# Designing an antibody Fv against ComFB

The target is competence protein ComFB from Gammaproteobacteria: MDFTSIHNYYEHLVIDYLQTDVIPRVNNKSGVEDRSTDFFLDVACYALSKLPSRYMRHEIDMAFYMEQDERIQMVSVVKKTVDEAVEFITENFNKDERYE

The starting Fv, numbered sequentially along each chain: VH: EVQLVESGGGLVQPGGSLRLSCAASGFTIKLLNMNWVRQAPGKGLEWVGEIKGELLGSTTHYAESVKGRFTISRDDSKNSLYLQMNSLKTEDTAVYYCARGLKGGNPEFPSEYSREPWGQGTTVTVSS VL: DIVMTQTPLSLSVTPGQPASISCKSSQSLLDYLGLTNLNWVLQKPGQSPQRLIYEVSYRDSGVPDRFSGSGSGTDFTLKISRVEAEDVGVYYCMQSLKGRTFGQGTKLEIK

Backbone model:
Amino acid sequence: MDFTSIHNYYEHLVIDYLQTDVIPRVNNKSGVEDRSTDFFLDVACYALSKLPSRYMRHEIDMAFYMEQDERIQMVSVVKKTVDEAVEFITENFNKDERYE
Amino acid sequence: EVQLVESGGGLVQPGGSLRLSCAASGFTIKLLNMNWVRQAPGKGLEWVGEIKGELLGSTTHYAESVKGRFTISRDDSKNSLYLQMNSLKTEDTAVYYCARGLKGGNPEFPSEYSREPWGQGTTVTVSS
Amino acid sequence: DIVMTQTPLSLSVTPGQPASISCKSSQSLLDYLGLTNLNWVLQKPGQSPQRLIYEVSYRDSGVPDRFSGSGSGTDFTLKISRVEAEDVGVYYCMQSLKGRTFGQGTKLEIK
């Protein structure tokens, strides 16, 4: 049995949002130390813990069978949830990330 | 400000090897996808390969024309991307650019920070 | 590999007139997120390439609104509504679905 063909659509949206906006935005501040990979992994874990699941087997199937209204709603929830996770982890993050 | 600076280009004989470097500043290179693209004299752009960010397992992918001869890597301590080129051919003569991303943005997550900067390029000449 | 075919390969335009560049992919560029991975890149003379448009029609930050992209399926178009002298260079379409593939490039010149 090969579970590598099973994907969570919310996980893909979180990763895409992190790469497209969050990482370059958070690490764009002058005079502030860049956040490490561990910071963004903590953000992802926190956000995914609050998001529902939407599983698919084939990458194209979700895009093909998903209605536009559902897609818009999922994107909105992901953005809000990840942004809240960034704020939460920032406030509660300890200094271990200073080692990379 | 985000900057990419390539170096290590030069003249090399066919069958030789050369290692290119790309120094990144303004972001942590291991967090985002990085690419090598080349442009032969008077020709168009040709993608060479990528290394994905650490969130995506740092996997590498190569164009068929260089597969098995070229290797992309990162050095976290120097915030630098590398292209190791082996078994060089005259067809590998080009200006080599490093570039961040090259995925395109996601318009569902609009961002003024979703930039895909390129370096200035470094010239590799493979000639007898 | 996904093949990207541009037409024309060269375009000479009077300033203030429109320009149109066609790009065709050998297969669909739709991904699992429902995004079409078609981009436009400009290389001005003596400069490094720069992204103009991503996901078919979305302008990158700082790109003038006289640049517009459109298309569906495998056929895509870049339009410049009023060509200016600063628009000279080589325009490439690029797919980013599986690896990266550039079209041959379209050289835009002012006549």
């Amino acid at each position: 049995m090969d579970f590598t063909s099973i994907h969570n659509y919310y996980e893909h949206l979180v990763i895409d949002y992190l790469q497209t906006d969050v990482i370059p935005r958070v690490n764009n501040k002058s005079g502030v130390e860049d956040r490490s990979t561990d910071f963004f992994l903590d953000v992802a874990c926190y956000a995914l813990s609050k998001l529902p699941s939407r599983y698919m087997r084939h990458e194209i199937d979700m895009a093909f069978y998903m209605e536009q209204d559902e897609r818009i709603q999922m994107v909105s929830v992901v953005k809000k949830t990840v942004d809240e996770a960034v704020e939460f982890i920032t406030e509660n993050f300890n200094k271990d990330e200073r080692y990379e | 400000e985000v900057q990419l600076v390539e170096s290590g280009g030069g003249l090399v004989q066919p069958g030789g090897s050369l290692r290119l470097s790309c120094a990144a500043s303004g972001f942590t290179i291991k967090l985002l996808n990085m690419n090598w693209v080349r442009q032969a004299p008077g020709k168009g752009l040709e993608w060479v390969g990528e290394i994905k960010g650490e969130l995506l397992g740092s996997t590498t992918h190569y164009a068929e024309s260089v597969k098995g001869r070229f290797t992309i890597s990162r050095d976290d301590s120097k915030n630098s991307l590398y292209l190791q080129m082996n078994s060089l051919k005259t067809e590998d003569t080009a200006v080599y650019y490093c570039a961040r991303g090259l995925k395109g943005g996601n318009p569902e997550f609009p961002s003024e920070y979703s930039r895909e900067p390129w370096g200035q390029g470094t010239t590799v000449t493979v000639s007898s | 590999d996904i093949v990207m075919t541009q037409t024309p390969l060269s375009l000479s335009v009077t300033p203030g007139q429109p320009a149109s560049i066609s790009c065709k992919s050998s297969q669909s560029l739709l991904d699992y997120l429902g995004l079409t991975n078609l981009n436009w890149v400009l290389q001005k003379p003596g400069q490094s390439p720069q992204r103009l448009i991503y996901e078919v029609s979305y302008r990158d930050s700082g790109v003038p609104d006289r640049f517009s992209g459109s298309g569906s399926g495998t056929d895509f178009t870049l339009k410049i509504s009023r060509v200016e002298a600063e628009d000279v260079g080589v325009y490439y379409c690029m797919q980013s679905l599986k690896g990266r593939t550039f079209g041959q490039g379209t050289k835009l010149e002012i006549k």

The structures and binding effects described here, however plausible, are computed predictions rather than measurements.

## 1. Heavy-chain Leu32 to Phe

Q: In CDR-H1, Leu32 rests against target Ile23. What does a larger, aromatic side chain do here?

A: The mutation is predicted to be neutral, so the starting design remains the incumbent, the best so far. Phe touches target Ile23 and Pro24, while a backbone hydrogen bond is gained elsewhere and another lost. The site seems to accept either hydrophobic shape.

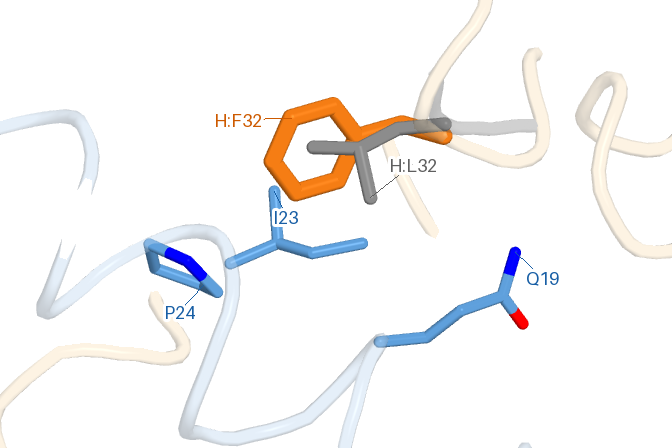
Heavy-chain Leu32 to Phe, with the old side chain gray, the new one orange, and target Gln19, Ile23 and Pro24 blue. Throughout, dashed lines are the polar contacts of just the one model drawn; the description keeps to bonds found in a majority of the models.

## 2. Light-chain Tyr32 to Ile

Q: Tyr32 in CDR-L1 lies against target Met56 and Glu59. How does a compact aliphatic residue compare?

A: It is predicted to be beneficial, and this variant becomes the incumbent. Ile keeps target Met56 and trades Glu59 for His7 and His12, suggesting that a branched side chain fits among these residues better than a ring.

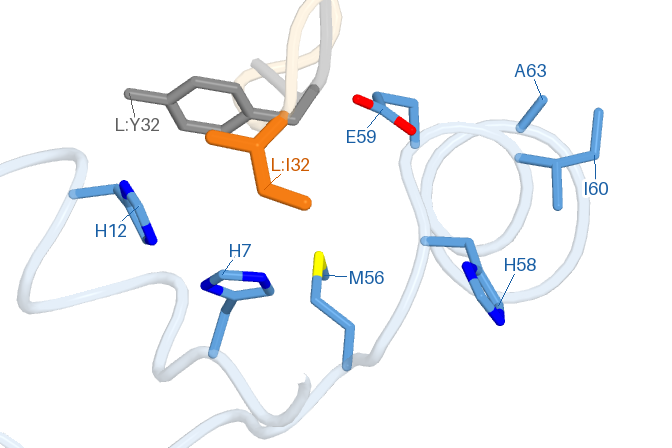
Light-chain Tyr32 to Ile near target His7, His12, Met56 and Glu59.

## 3. Light-chain Leu33 to Val

Q: Leu33 in CDR-L1 contacts target Tyr9, His12, Leu13 and Asp16, with backbone hydrogen bonds to Tyr9 and Arg71. What follows from shortening it?

A: The variant scores below the incumbent and is dropped. Val preserves the hydrogen bonds but loses target Leu13 and Asp16, so leucine's reach probably matters.

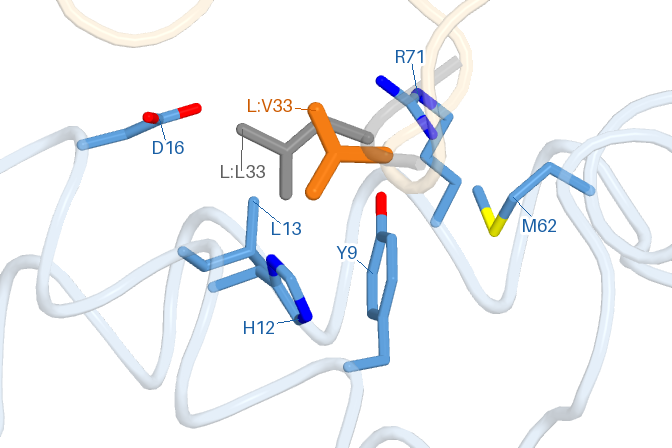
Light-chain Leu33 to Val among target Tyr9, His12, Leu13 and Asp16.

## 4. Heavy-chain Asn106 to Val

Q: Asn106 in CDR-H3 touches target Asp16 and hydrogen-bonds to it. What happens with a nonpolar replacement?

A: Val is predicted to stabilize the complex and is carried forward. It hydrogen-bonds to target Asp16 through the backbone and adds contact with Val75. Elsewhere, heavy-chain Ser114 gains a hydrogen bond to target Asp21, while heavy-chain Lys103 loses its salt bridge to target Asp16. The likely benefit is added hydrophobic packing with a polar link retained.

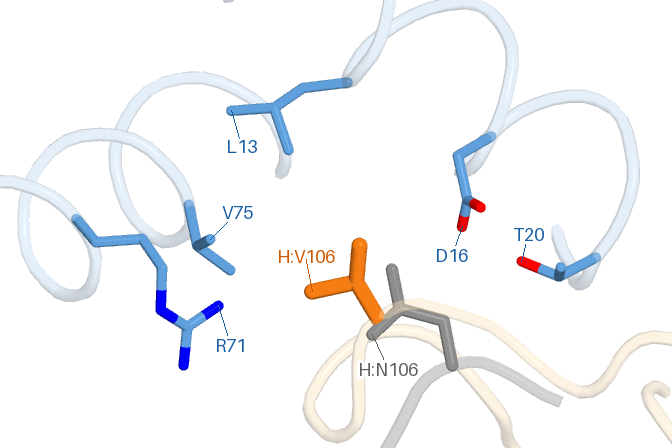
Heavy-chain Asn106 to Val beside target Asp16 and Val75.

## 5. Heavy-chain Arg100 to Lys

Q: Arg100, at the base of CDR-H3, only grazes target Pro24. Does the kind of positive side chain matter?

A: The swap is predicted to be harmless, and the incumbent stays. Lys makes the same marginal contact and presumably fills the same role, being similarly long and charged.

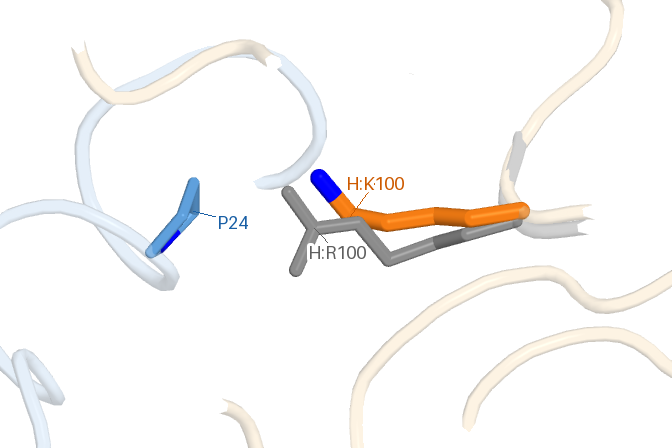
Heavy-chain Arg100 to Lys near target Pro24.

## 6. Light-chain Leu30 to Tyr

Q: Leu30 in CDR-L1 leans on target Glu59. How does tyrosine fare in its place?

A: It scores about level with the incumbent and is not kept. Tyr finds no lasting target contact, which suggests that leucine's contact contributes little.

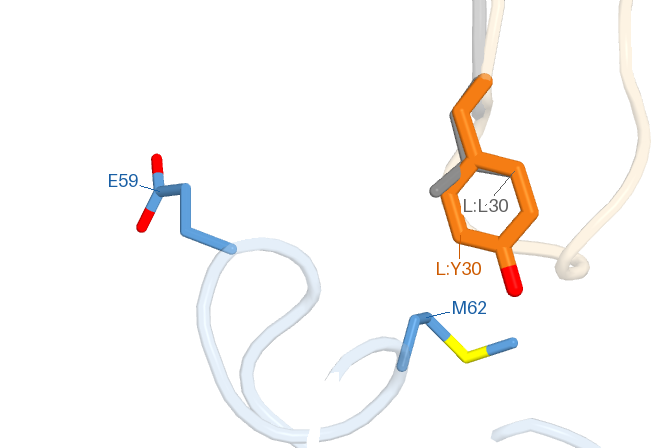
Light-chain Leu30 to Tyr with target Glu59 and Met62.

## 7. Heavy-chain Glu108 to Leu

Q: Glu108 in CDR-H3 meets target Val75 and makes a backbone hydrogen bond to Lys79. What if it becomes hydrophobic?

A: The mutation is predicted to be harmful, so Glu stays. Leu contacts target Ile72 instead, and heavy-chain Val106 loses target Val75. The loop may shift, and an acid probably better suits the nearby target Arg71 and Lys79.

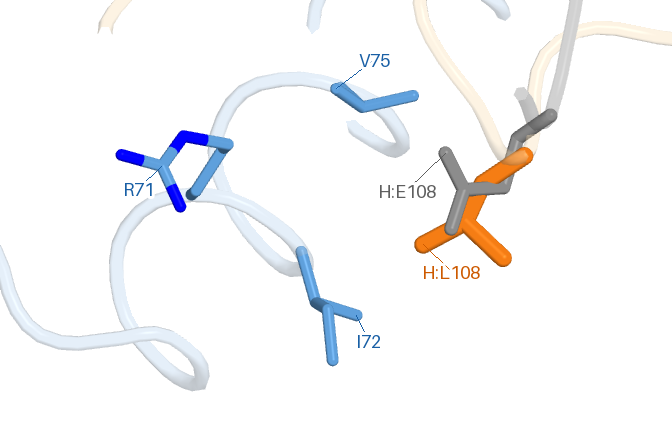
Heavy-chain Glu108 to Leu near target Arg71, Ile72 and Val75.

## 8. Heavy-chain Leu32 to Asp

Q: In the incumbent, this CDR-H1 leucine touches target Gln19, Ile23 and Pro24. What does a short acid do?

A: Asp is predicted to be strongly deleterious and is rejected. It holds no consistent target contact, and heavy-chain Leu55, Leu56 and Val106 lose contacts too. Since Phe is tolerated, the likely problem is placing a charge against a nonpolar patch, where shedding water is costly.

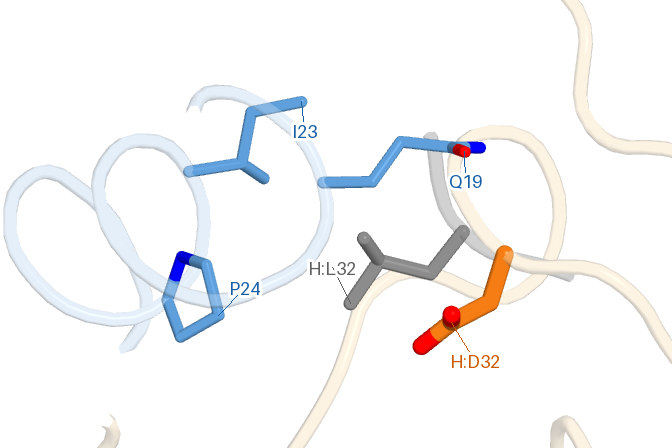
Heavy-chain Leu32 to Asp facing target Gln19, Ile23 and Pro24.

## 9. Heavy-chain Tyr113 to His

Q: Tyr113 in CDR-H3 spans target Pro24, Arg25 and Asn28. How does a smaller ring compare?

A: It is predicted to destabilize the complex, and Tyr remains. His retains only target Arg25, apparently covering too little of this stretch of helix.

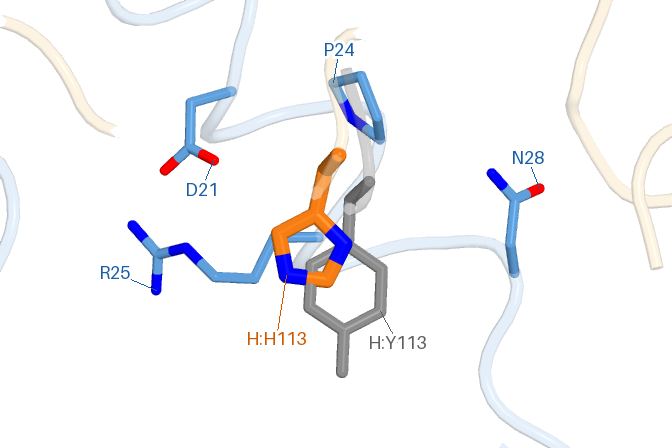
Heavy-chain Tyr113 to His beside target Pro24, Arg25 and Asn28.

## 10. Heavy-chain Arg100 to Ile

Q: Arg100 in CDR-H3 has just a glancing contact with target Pro24. What happens with an uncharged, branched residue?

A: The variant scores far below the incumbent and is discarded. Ile has no stable target contact, heavy-chain Leu32 and Leu55 lose contacts, and heavy-chain Glu112 comes close to the like-charged target Asp21. Given that Lys is tolerated, a long positive side chain may organize the loop or offset those acids.

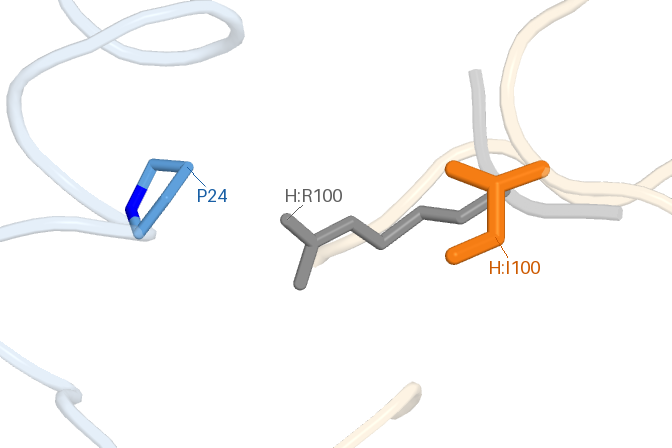
Heavy-chain Arg100 to Ile near target Pro24.

## 11. Heavy-chain Pro110 to Tyr

Q: Pro110 in CDR-H3 lightly brushes target Asp21. What comes of exchanging its rigid ring for an aromatic side chain?

A: The mutation is predicted to be helpful and joins the incumbent. Tyr settles against target Thr20, and light-chain Leu33 regains target Asp16, although heavy-chain Ser114 loses its bond to target Asp21. The new packing, a freer backbone or both could be responsible.

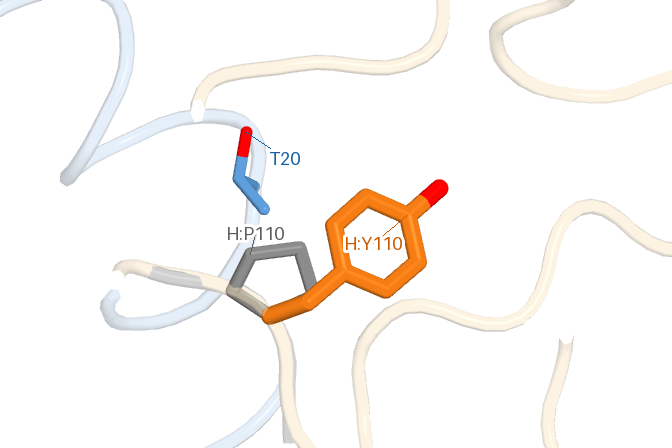
Heavy-chain Pro110 to Tyr beside target Thr20.

## 12. Heavy-chain Arg115 to Val

Q: Arg115 in CDR-H3 has no persistent target contact. Does removing its charge change anything?

A: The effect is predicted to be neutral, leaving the incumbent in place. Val also stays clear of the target, so this arginine seems to lack the supporting role of heavy-chain Arg100.

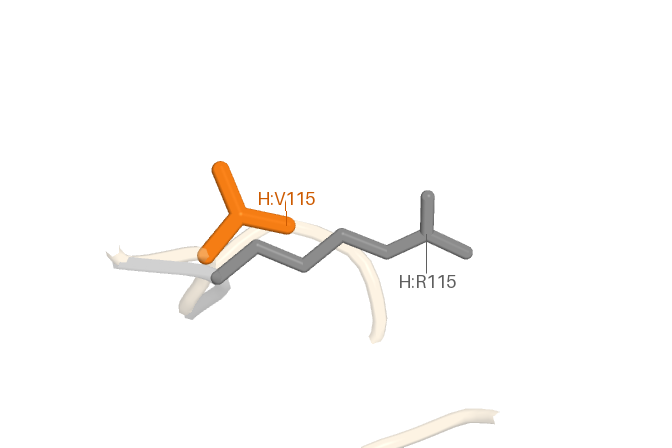
Heavy-chain Arg115 to Val, with no target residue close enough to show.

## 13. Heavy-chain Asn33 to Glu

Q: Asn33 in CDR-H1 skims target Gln19. What does a longer, acidic residue do?

A: It scores about the same as the incumbent and is not adopted. Glu remains peripheral. Heavy-chain Lys103 recovers its salt bridge to target Asp16, but without an evident net gain.

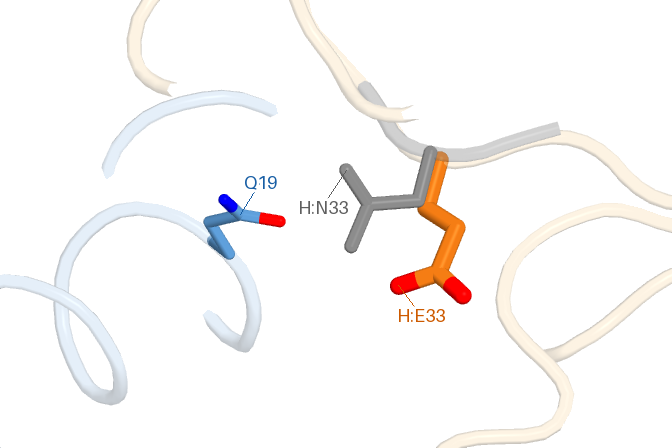
Heavy-chain Asn33 to Glu near target Gln19.

## 14. Heavy-chain Phe109 to Met

Q: Phe109 in CDR-H3 nestles among target Leu13, Asp16, Tyr17, Thr20, Val75, Val78 and Lys79. How does a flexible hydrophobic chain fare?

A: Met is predicted to be deleterious, so Phe is retained. Met reaches the same residues except target Thr20, and heavy-chain Glu108 loses target Val75. A rigid, flat ring probably fills this pocket between helices more completely.

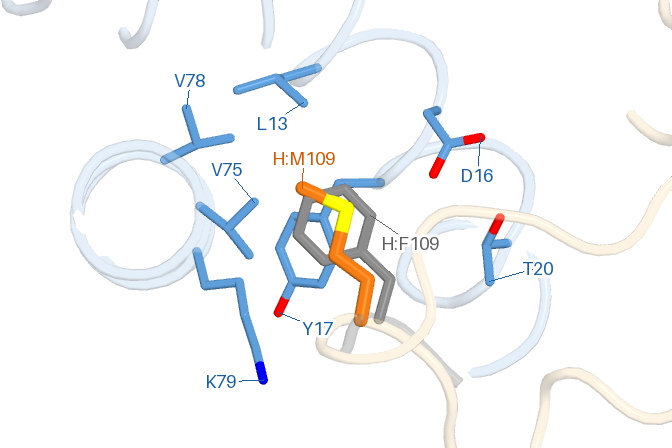
Heavy-chain Phe109 to Met amid target Leu13, Tyr17, Thr20, Val75 and Val78.

## 15. Heavy-chain Asn33 to Ser

Q: What if Asn33 in CDR-H1, only just within reach of target Gln19, becomes smaller?

A: This is predicted to be harmless, and the incumbent is unchanged. Ser makes the same faint contact. Together with the Glu variant, this suggests a position that accepts varied polar residues.

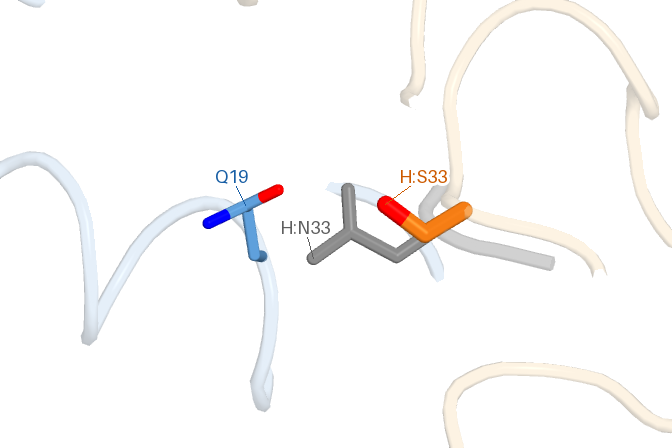
Heavy-chain Asn33 to Ser near target Gln19.

## 16. Heavy-chain Leu56 to Ala

Q: Leu56 in CDR-H2 makes slight contact with target Ile15. What does trimming it to a methyl group do?

A: The predicted effect is neutral, and the incumbent stands. Ala has no regular target contact and the other contacts hold, so leucine's bulk appears dispensable.

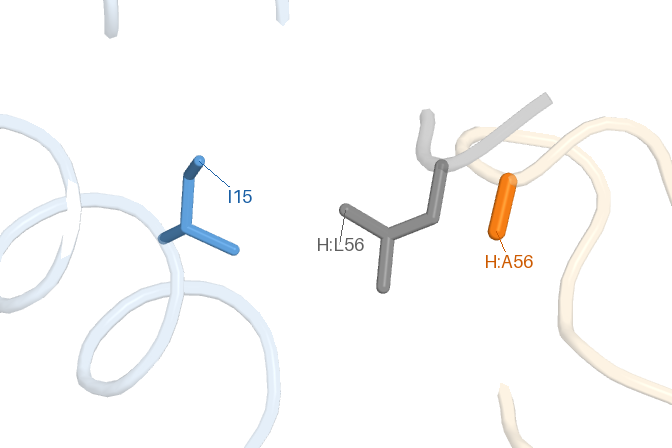
Heavy-chain Leu56 to Ala near target Ile15.

## 17. Heavy-chain Ser114 to Gly

Q: Ser114 in CDR-H3 sits against target Thr20 and hydrogen-bonds to its backbone. What happens without the side chain?

A: The mutation is predicted to destabilize the complex and is set aside. Gly loses the bond and hardly reaches target Thr20. The missing hydroxyl is the likely cause, perhaps along with a looser loop.

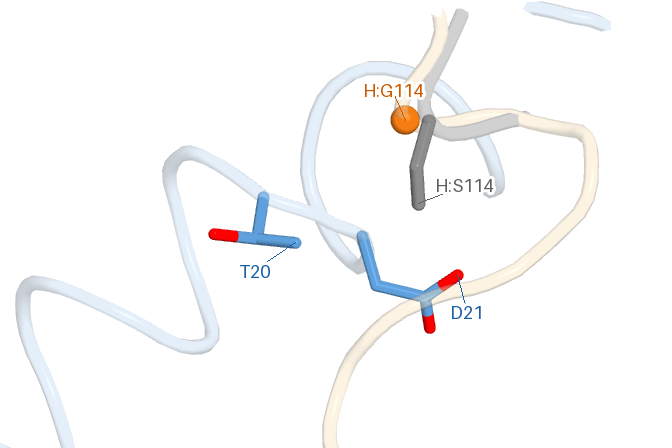
Heavy-chain Ser114 to Gly beside target Thr20 and Asp21.

## The best design and what ComFB wants

The overall best design combines light-chain Tyr32 to Ile with heavy-chain Asn106 to Val and Pro110 to Tyr. It scores far above the start, and its interface is predicted with confidence.

Its sequence: VH: EVQLVESGGGLVQPGGSLRLSCAASGFTIKLLNMNWVRQAPGKGLEWVGEIKGELLGSTTHYAESVKGRFTISRDDSKNSLYLQMNSLKTEDTAVYYCARGLKGGVPEFYSEYSREPWGQGTTVTVSS VL: DIVMTQTPLSLSVTPGQPASISCKSSQSLLDILGLTNLNWVLQKPGQSPQRLIYEVSYRDSGVPDRFSGSGSGTDFTLKISRVEAEDVGVYYCMQSLKGRTFGQGTKLEIK

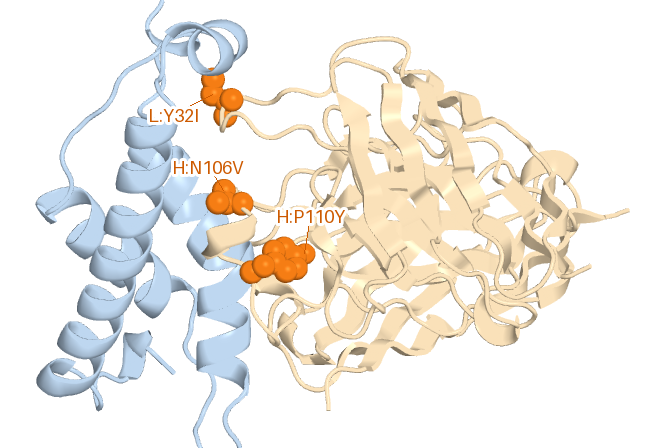
The final complex, with the target pale blue, the binder pale orange and side chains that differ from the start as orange spheres.

The predictions favor an interface centered on CDR-H3. Aromatic residues suit heavy-chain 109, in the pocket around target Tyr17 and Val78; heavy-chain 110, against target Thr20; and heavy-chain 113, across target Pro24, Arg25 and Asn28. Heavy-chain Val106 adds compact packing against target Val75. Polar anchors come from heavy-chain Ser114, bonded to the backbone of target Thr20, and heavy-chain Glu108, which forms a salt bridge with target Arg71 in the final model.

On the flanks, the models favor hydrophobic side chains: heavy-chain Leu31 and Leu32 over target Ile23, and light-chain Ile32 and Leu33 around target His12. Heavy-chain 100 does best long and positive, despite its minimal contact.

The predictions argue against an acid at heavy-chain 32, against Ile at heavy-chain 100 or Leu at 108, and against smaller side chains at light-chain 33 or heavy-chain 109, 113 and 114. Light-chain 30 and heavy-chain 33, 56 and 115 tolerate the replacements tried, with no predicted gain.